Engineer: The target is an ArsR family transcriptional regulator from a Hadesarchaea archaeon: MEFPEMLEEEEEEEEEDWLTIARLEVLEYLLRRYGNLRAKDLAQILGCKPATIQPLLKRLEGCGRARCLKVGRSVIWSLNEPLSETIYY

The starting design is a 69-residue minibinder: SIDEAIDEALEKFKDYPPEIRKKAEDLLNKLRKVRNKEKVLSIIKTLDGLDPEIAIKVLKVLMKILENN

Folding the sequences together gives this model.
Amino acid sequence: MEFPEMLEEEEEEEEEDWLTIARLEVLEYLLRRYGNLRAKDLAQILGCKPATIQPLLKRLEGCGRARCLKVGRSVIWSLNEPLSETIYY
Amino acid sequence: SIDEAIDEALEKFKDYPPEIRKKAEDLLNKLRKVRNKEKVLSIIKTLDGLDPEIAIKVLKVLMKILENN
Repeated sequence: MEFPEMLEEEEEEEEEDWLTIARLEVLEYLLRRYGNLRAKDLAQILGCKPATIQPLLKRLEGCGRARCLKVGRSVIWSLNEPLSETIYY
Repeated sequence: SIDEAIDEALEKFKDYPPEIRKKAEDLLNKLRKVRNKEKVLSIIKTLDGLDPEIAIKVLKVLMKILENN
């Protein structure tokens, strides 16, 4: 037991990575609400480092929720089209 | 700490109209109890009905909670 207990490690054994899943939902919301954004834009909005955001964006891409496009020197992230239920609003 | 971040955010909403402030306070107080993804998803779904300025402030607090847990 490395941690002094007080800081719960959040070792929820049910669906590990719930913290990561929650962060993905936050990023997806921002892309849905505000459109095309760079990783640094998301980081600035959320008060995080871009290095924290990049792996999360790659996970969204890997599960088909987001895509990136290189526009000039910038990599722009956007939402893939919704699967069907929520369109826009 | 998480509670400090929430209290800080609550203070920022005190100058807002009462109906907006109440919605933001309800969401921020829900953040005190976030322990799993289902609570996070519930909060995010509620954000869809809010002013973008309010939603962003709540999301900043949520991300701080997720980083510290």

Where do they meet?

Analyst: Mostly along the target helix running through Trp18, Ala22, Val26 and Tyr29 to Arg33 and Tyr34, with Ile45 and Leu46 alongside. The binder covers this largely hydrophobic surface with its third and fourth helices, using residues such as Val40, Ile44, Leu59, Met63 and Leu66. All structures and outcomes here are computed, and none is measured. Each variant is compared with the reference, the best design up to that point.

Engineer: What does R35N do?

Analyst: The modelled interaction gets much weaker. The binder's Arg35, in the loop before helix 3, only grazes the target's Trp18, yet with asparagine there is no reliable pose. So faint a contact doesn't explain the loss.

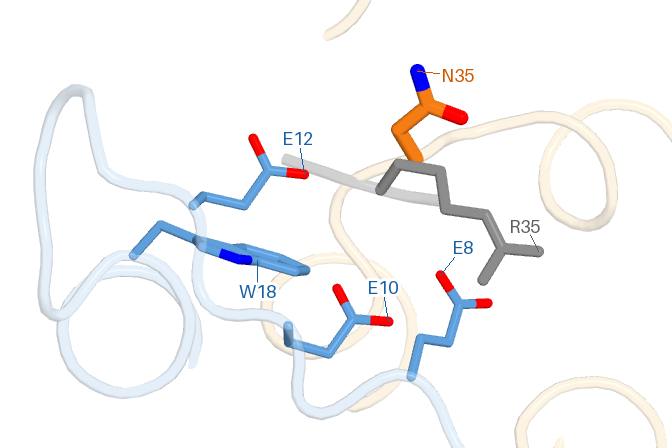
R35N overlaid on the reference pose near the target's Trp18, Glu8, Glu10 and Glu12, with the old side chain gray, the new one orange and target residues blue. The close-ups each come from a single predicted structure, whose polar contacts are dashed; the text counts only contacts that most of the models share.

Engineer: How about N36M/K37V/A55V/L59V?

Analyst: This makes the modelled interaction far weaker, with no dependable placement. In the reference, the binder's Asn36 and Lys37 lie by the target's Trp18, Ala55 rests on Tyr29, and Leu59 sits against Val26, Tyr29 and Leu30. Valine has less reach than leucine and suits helices poorly, but no single mutation can be blamed.

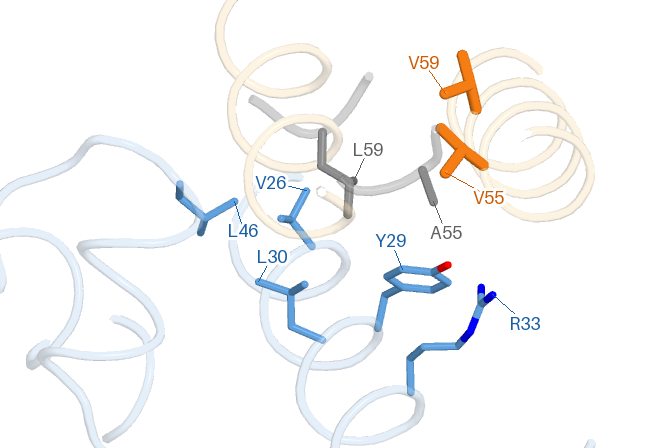
A55V and L59V overlaid on the reference pose, with the target's Val26, Tyr29, Leu30 and Arg33.

Engineer: And A55E on its own?

Analyst: The modelled interaction gets stronger, and this becomes the reference. Alanine, in the binder's helix 4, touched just the target's Tyr29. Glutamate hydrogen-bonds to Tyr29 and Tyr34 and forms a salt bridge with Arg33. Tyrosine hydroxyls and a positive charge suit a carboxylate well, which probably outweighs the packing lost at binder positions 37, 47 and 62. The binder's Met63 also picks up the target's Cys48.

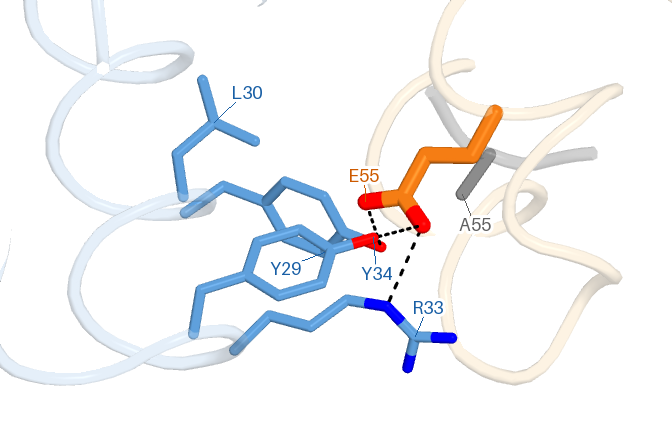
A55E with the target's Tyr29, Leu30, Arg33 and Tyr34.

Engineer: What happens with L62F?

Analyst: A large drop in the modelled interaction follows. The binder's Leu62, in helix 4, brushes the target's Val26, whereas the phenylalanine variant finds no settled pose. A rigid ring may not fit there, or may disturb the binder's own packing.

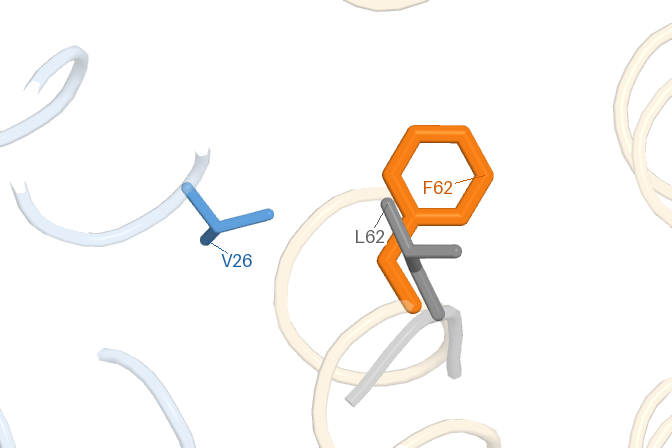
L62F beside the target's Val26.

Engineer: What about L66I?

Analyst: The modelled interaction weakens sharply. The binder's Leu66, near the end of helix 4, nestles against the target's Trp18, Ala22 and Arg23, and isoleucine yields no trustworthy complex. The two are equally large, but isoleucine branches closer to the backbone, so shape seems to matter here.

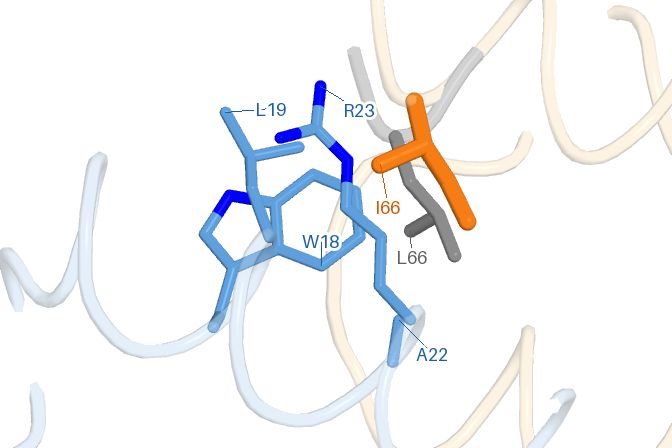
L66I with the target's Trp18, Leu19, Ala22 and Arg23.

Engineer: How does V40Y/N69V fare?

Analyst: Its modelled interaction is much weaker, and its position on the target is uncertain. The binder's Val40, in helix 3, had fitted against the target's Ala22, and its terminal Asn69 against Leu19. Tyrosine could crowd the approach to Ala22, though the pair doesn't separate that from the terminal change.

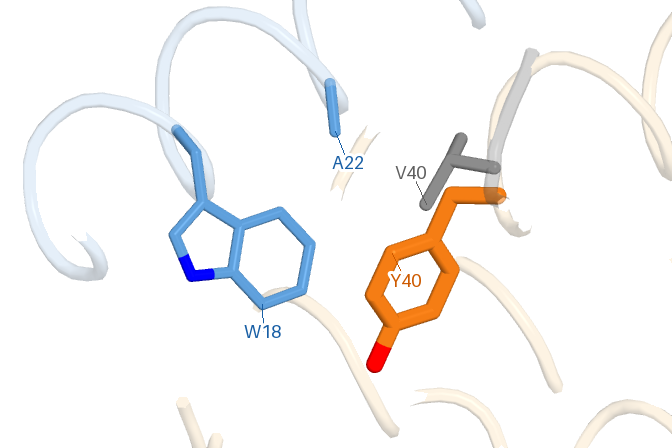
V40Y overlaid on the reference pose, with the target's Trp18 and Ala22.

Engineer: And L47R?

Analyst: It greatly weakens the modelled interaction. The binder's Leu47, late in helix 3, lightly touches the target's Tyr29, and with arginine no clear binding arrangement emerges. A long, charged side chain may be awkward where leucine helps hold the binder's helices together.

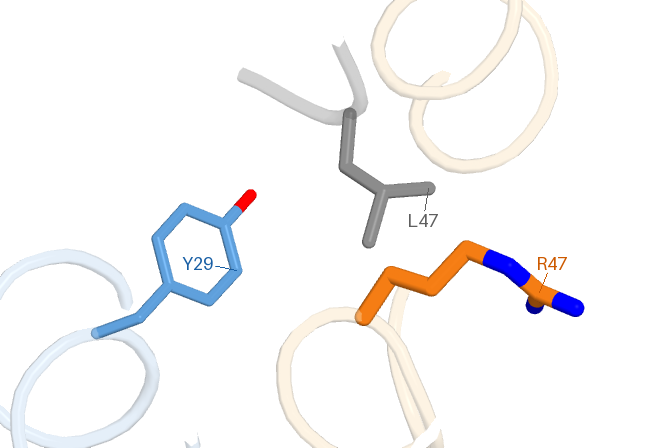
L47R overlaid on the reference pose beside the target's Tyr29.

Engineer: What does R35S give?

Analyst: A stronger modelled interaction, so it is carried forward. Serine skims the target's Trp18 just as arginine did, leaving the gain unexplained by contacts. Since asparagine fared so differently, simply removing the charge can't be the whole story. The binder's loop may be sensitive to which residue shapes it.

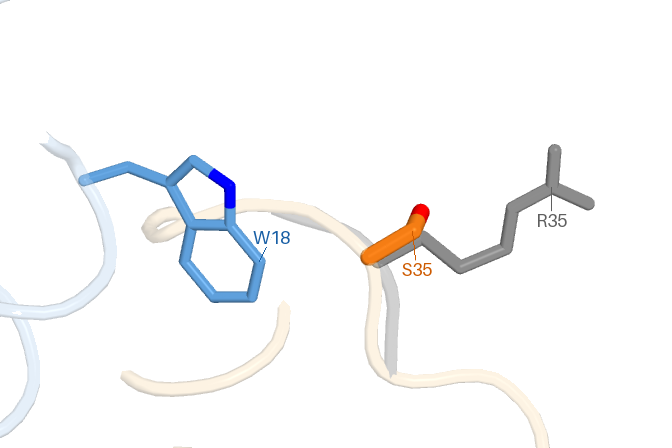
R35S beside the target's Trp18.

Engineer: What about N36Y/K37Y/I44K/E55I?

Analyst: The modelled interaction becomes far weaker, without a credible pose. Isoleucine can't make the hydrogen bonds or salt bridge of the binder's Glu55. Lysine brings charge where Ile44 lay across the target's Glu25, Val26 and Tyr29, and the tyrosines add bulk near Trp18. Any of these could contribute.

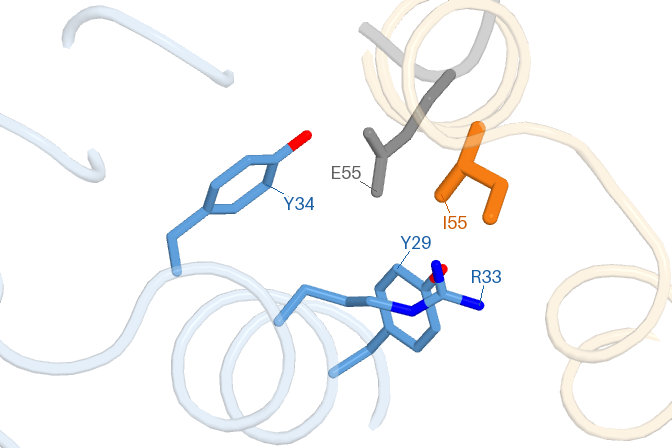
E55I with the target's Tyr29, Arg33 and Tyr34.

Engineer: How does K37P compare?

Analyst: Here the modelled interaction is much weaker. Proline keeps lysine's contact with the target's Trp18 and adds Ile21, but the binder's Glu55 loses its hydrogen bond to Tyr34. Proline restricts the backbone at the start of helix 3 and might shift the whole fit, so an added contact needn't mean a gain.

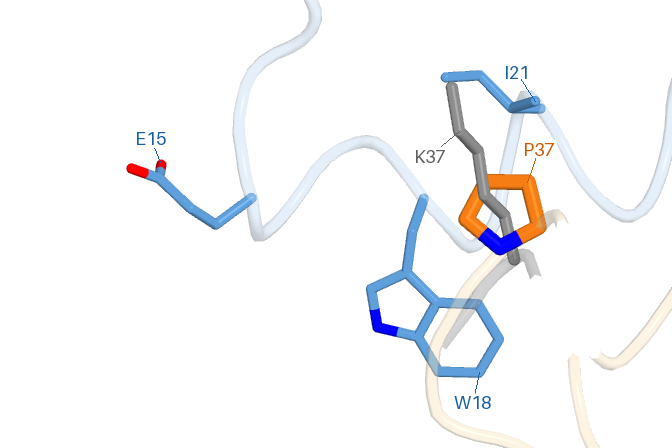
K37P with the target's Glu15, Trp18 and Ile21.

Engineer: And D48N?

Analyst: The modelled interaction is essentially unchanged, and the reference stays. Both residues, in the binder's loop after helix 3, only skirt the target's Tyr29. Asp48 had a salt bridge to the target's Arg32 in the starting design but lacks it in this reference, so its charge appears dispensable.

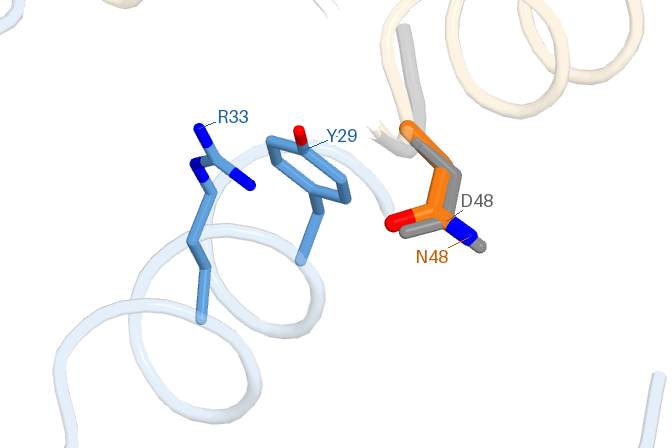
D48N near the target's Tyr29 and Arg33.

Engineer: What comes of I44V/L50S/L66M/E67K?

Analyst: The modelled interaction falls steeply, and the binder has no convincing placement. The variant trims the binder's Ile44 and swaps Leu66 for flexible methionine, altering well-packed positions. Leu50 had only brushed the target's Arg33, and Glu67 its Cys48 and Thr52. Poorer packing is plausible, but the effects can't be separated.

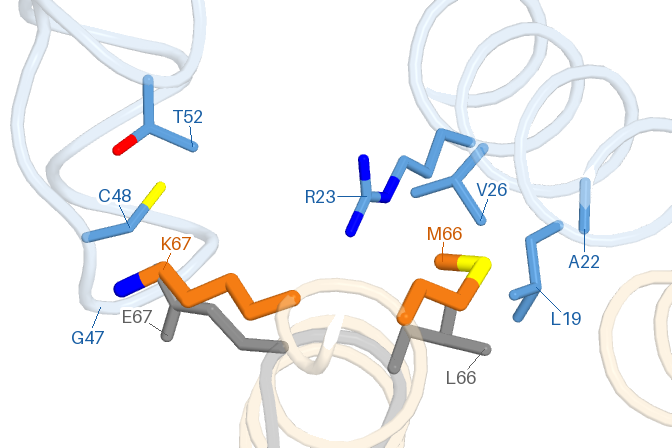
L66M and E67K with the target's Leu19, Ala22, Arg23, Val26, Cys48 and Thr52.

Engineer: How about P52R/N69Q?

Analyst: Together they strengthen the modelled interaction and give a new reference. The binder's Pro52, at the start of helix 4, hardly reached the target's Arg33 and Tyr34, while arginine lies against Tyr34. Gln69 keeps asparagine's contact with Leu19. Arginine's long side chain suits an aromatic ring, but neither mutation can claim the gain alone.

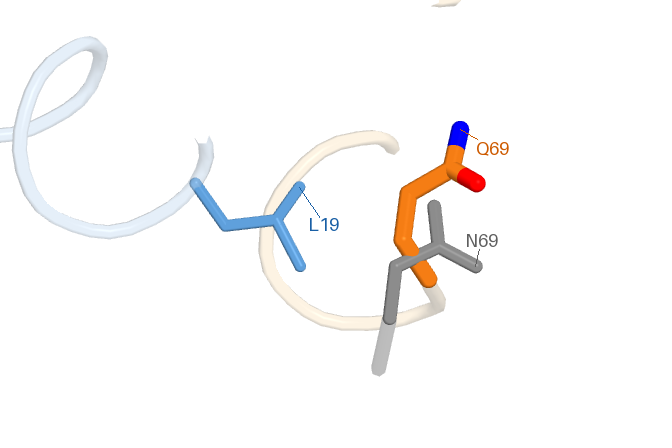
N69Q beside the target's Leu19.

Engineer: What does D48G/K60R do?

Analyst: It leaves the modelled interaction about level, so neither mutation is kept. Glycine at binder position 48 stays marginal, near the target's Tyr29. Arg60, in helix 4, keeps lysine's packing against the target's Ile45 and Leu46 and adds hydrogen bonds to the backbone of Gln44 and Ile45. Either these add little, or the glycine offsets them.

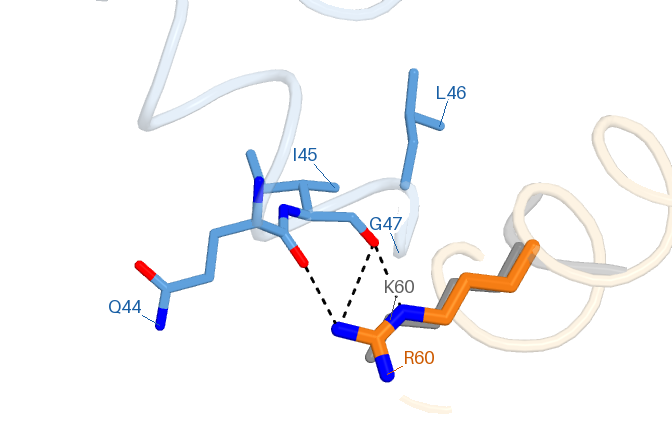
K60R with the target's Gln44, Ile45, Leu46 and Gly47.

Engineer: And I65V?

Analyst: There is no appreciable change in the modelled interaction, and the reference stands. Neither residue, in the binder's helix 4, makes lasting contact with the target, which may be why the trim is tolerated. Nearby, Leu66 gains the target's Leu19 and Gln69 gains Trp18, without evident benefit.

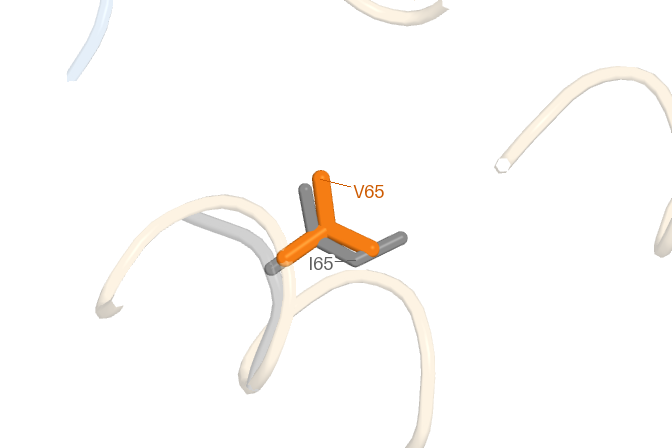
I65V, with no target residue close enough to be drawn.

Engineer: What about E4R/N36S/K37A/L41R?

Analyst: The modelled interaction grows stronger, making this the reference. The binder's Leu41, in helix 3, merely leaned on the target's Glu25, whereas arginine forms a salt bridge with it. Ala37 retains the contact with Ile21, Ser36 grazes Trp18 as asparagine did, and position 4 stays off the interface. Pairing the charge of Glu25 is a likely contributor, though no variant isolates it.

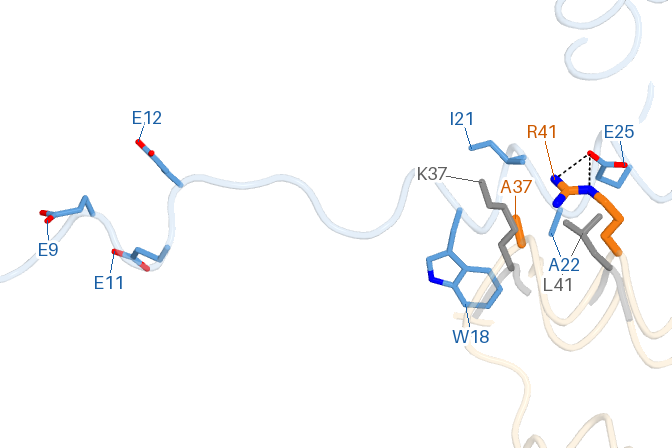
K37A and L41R with the target's Trp18, Ile21, Ala22 and Glu25.

Engineer: How does Q69V fare?

Analyst: The modelled interaction ends up far weaker. At the binder's tip, valine rests on the target's Leu19 just as glutamine did, so the contacts don't account for it. The result does suggest that N69V could have contributed to the loss with V40Y/N69V.

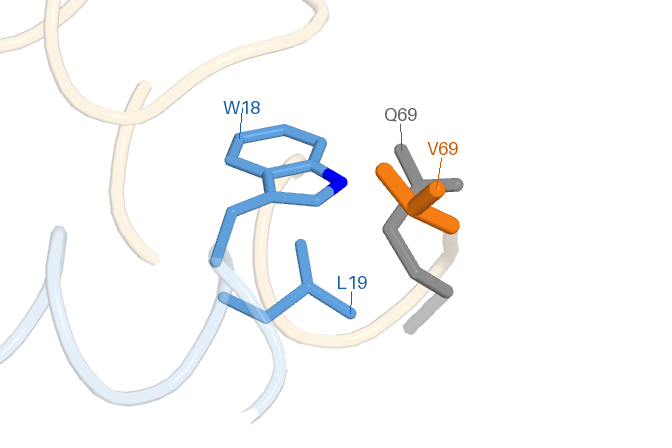
Q69V with the target's Trp18 and Leu19.

Engineer: Which design is best overall?

Analyst: The one carrying E4R/R35S/N36S/K37A/L41R/P52R/A55E/N69Q. Its modelled interaction is far stronger than the starting design's, and its interface is predicted with confidence. Its sequence is: SIDRAIDEALEKFKDYPPEIRKKAEDLLNKLRKVSSAEKVRSIIKTLDGLDREIEIKVLKVLMKILENQ

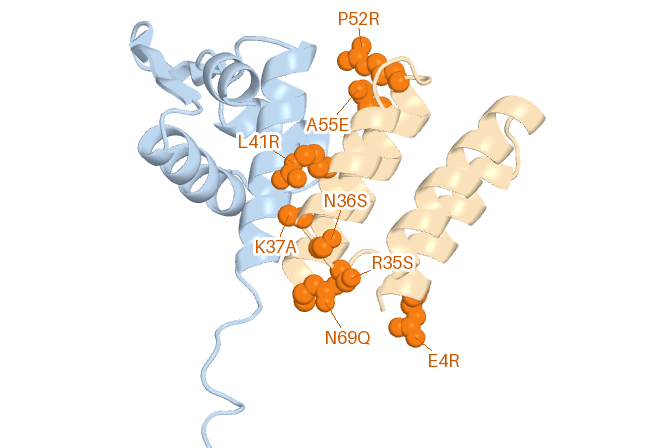
The final complex, with the target pale blue, the binder pale orange and side chains that differ from the start as orange spheres.

Engineer: So what does this target want from a binder?

Analyst: The predictions favor a closely fitted hydrophobic center flanked by matching charges. The binder's Val40, Ile44, Leu59, Leu62, Met63 and Leu66 cover the target's Ala22, Val26, Tyr29, Leu30 and Leu46, with Val34 on Trp18, Leu47 on Tyr29 and Lys60 across Ile45. On one flank, glutamate at binder position 55 engages the target's Tyr29, Arg33 and Tyr34, the best-explained gain. On the other, arginine at 41 pairs with the target's Glu25, although its support, like that for arginine at 52, comes from a combined change.

Around the edges of the binder, the predictions favor serine at 35 and a polar amide at 69, while 48 and 65 tolerate the substitutions tried. They argue against phenylalanine at 62, isoleucine at 66, arginine at 47, proline at 37, asparagine at 35 and valine at 69. Even a residue that scarcely meets the target can cost much of the predicted binding when replaced.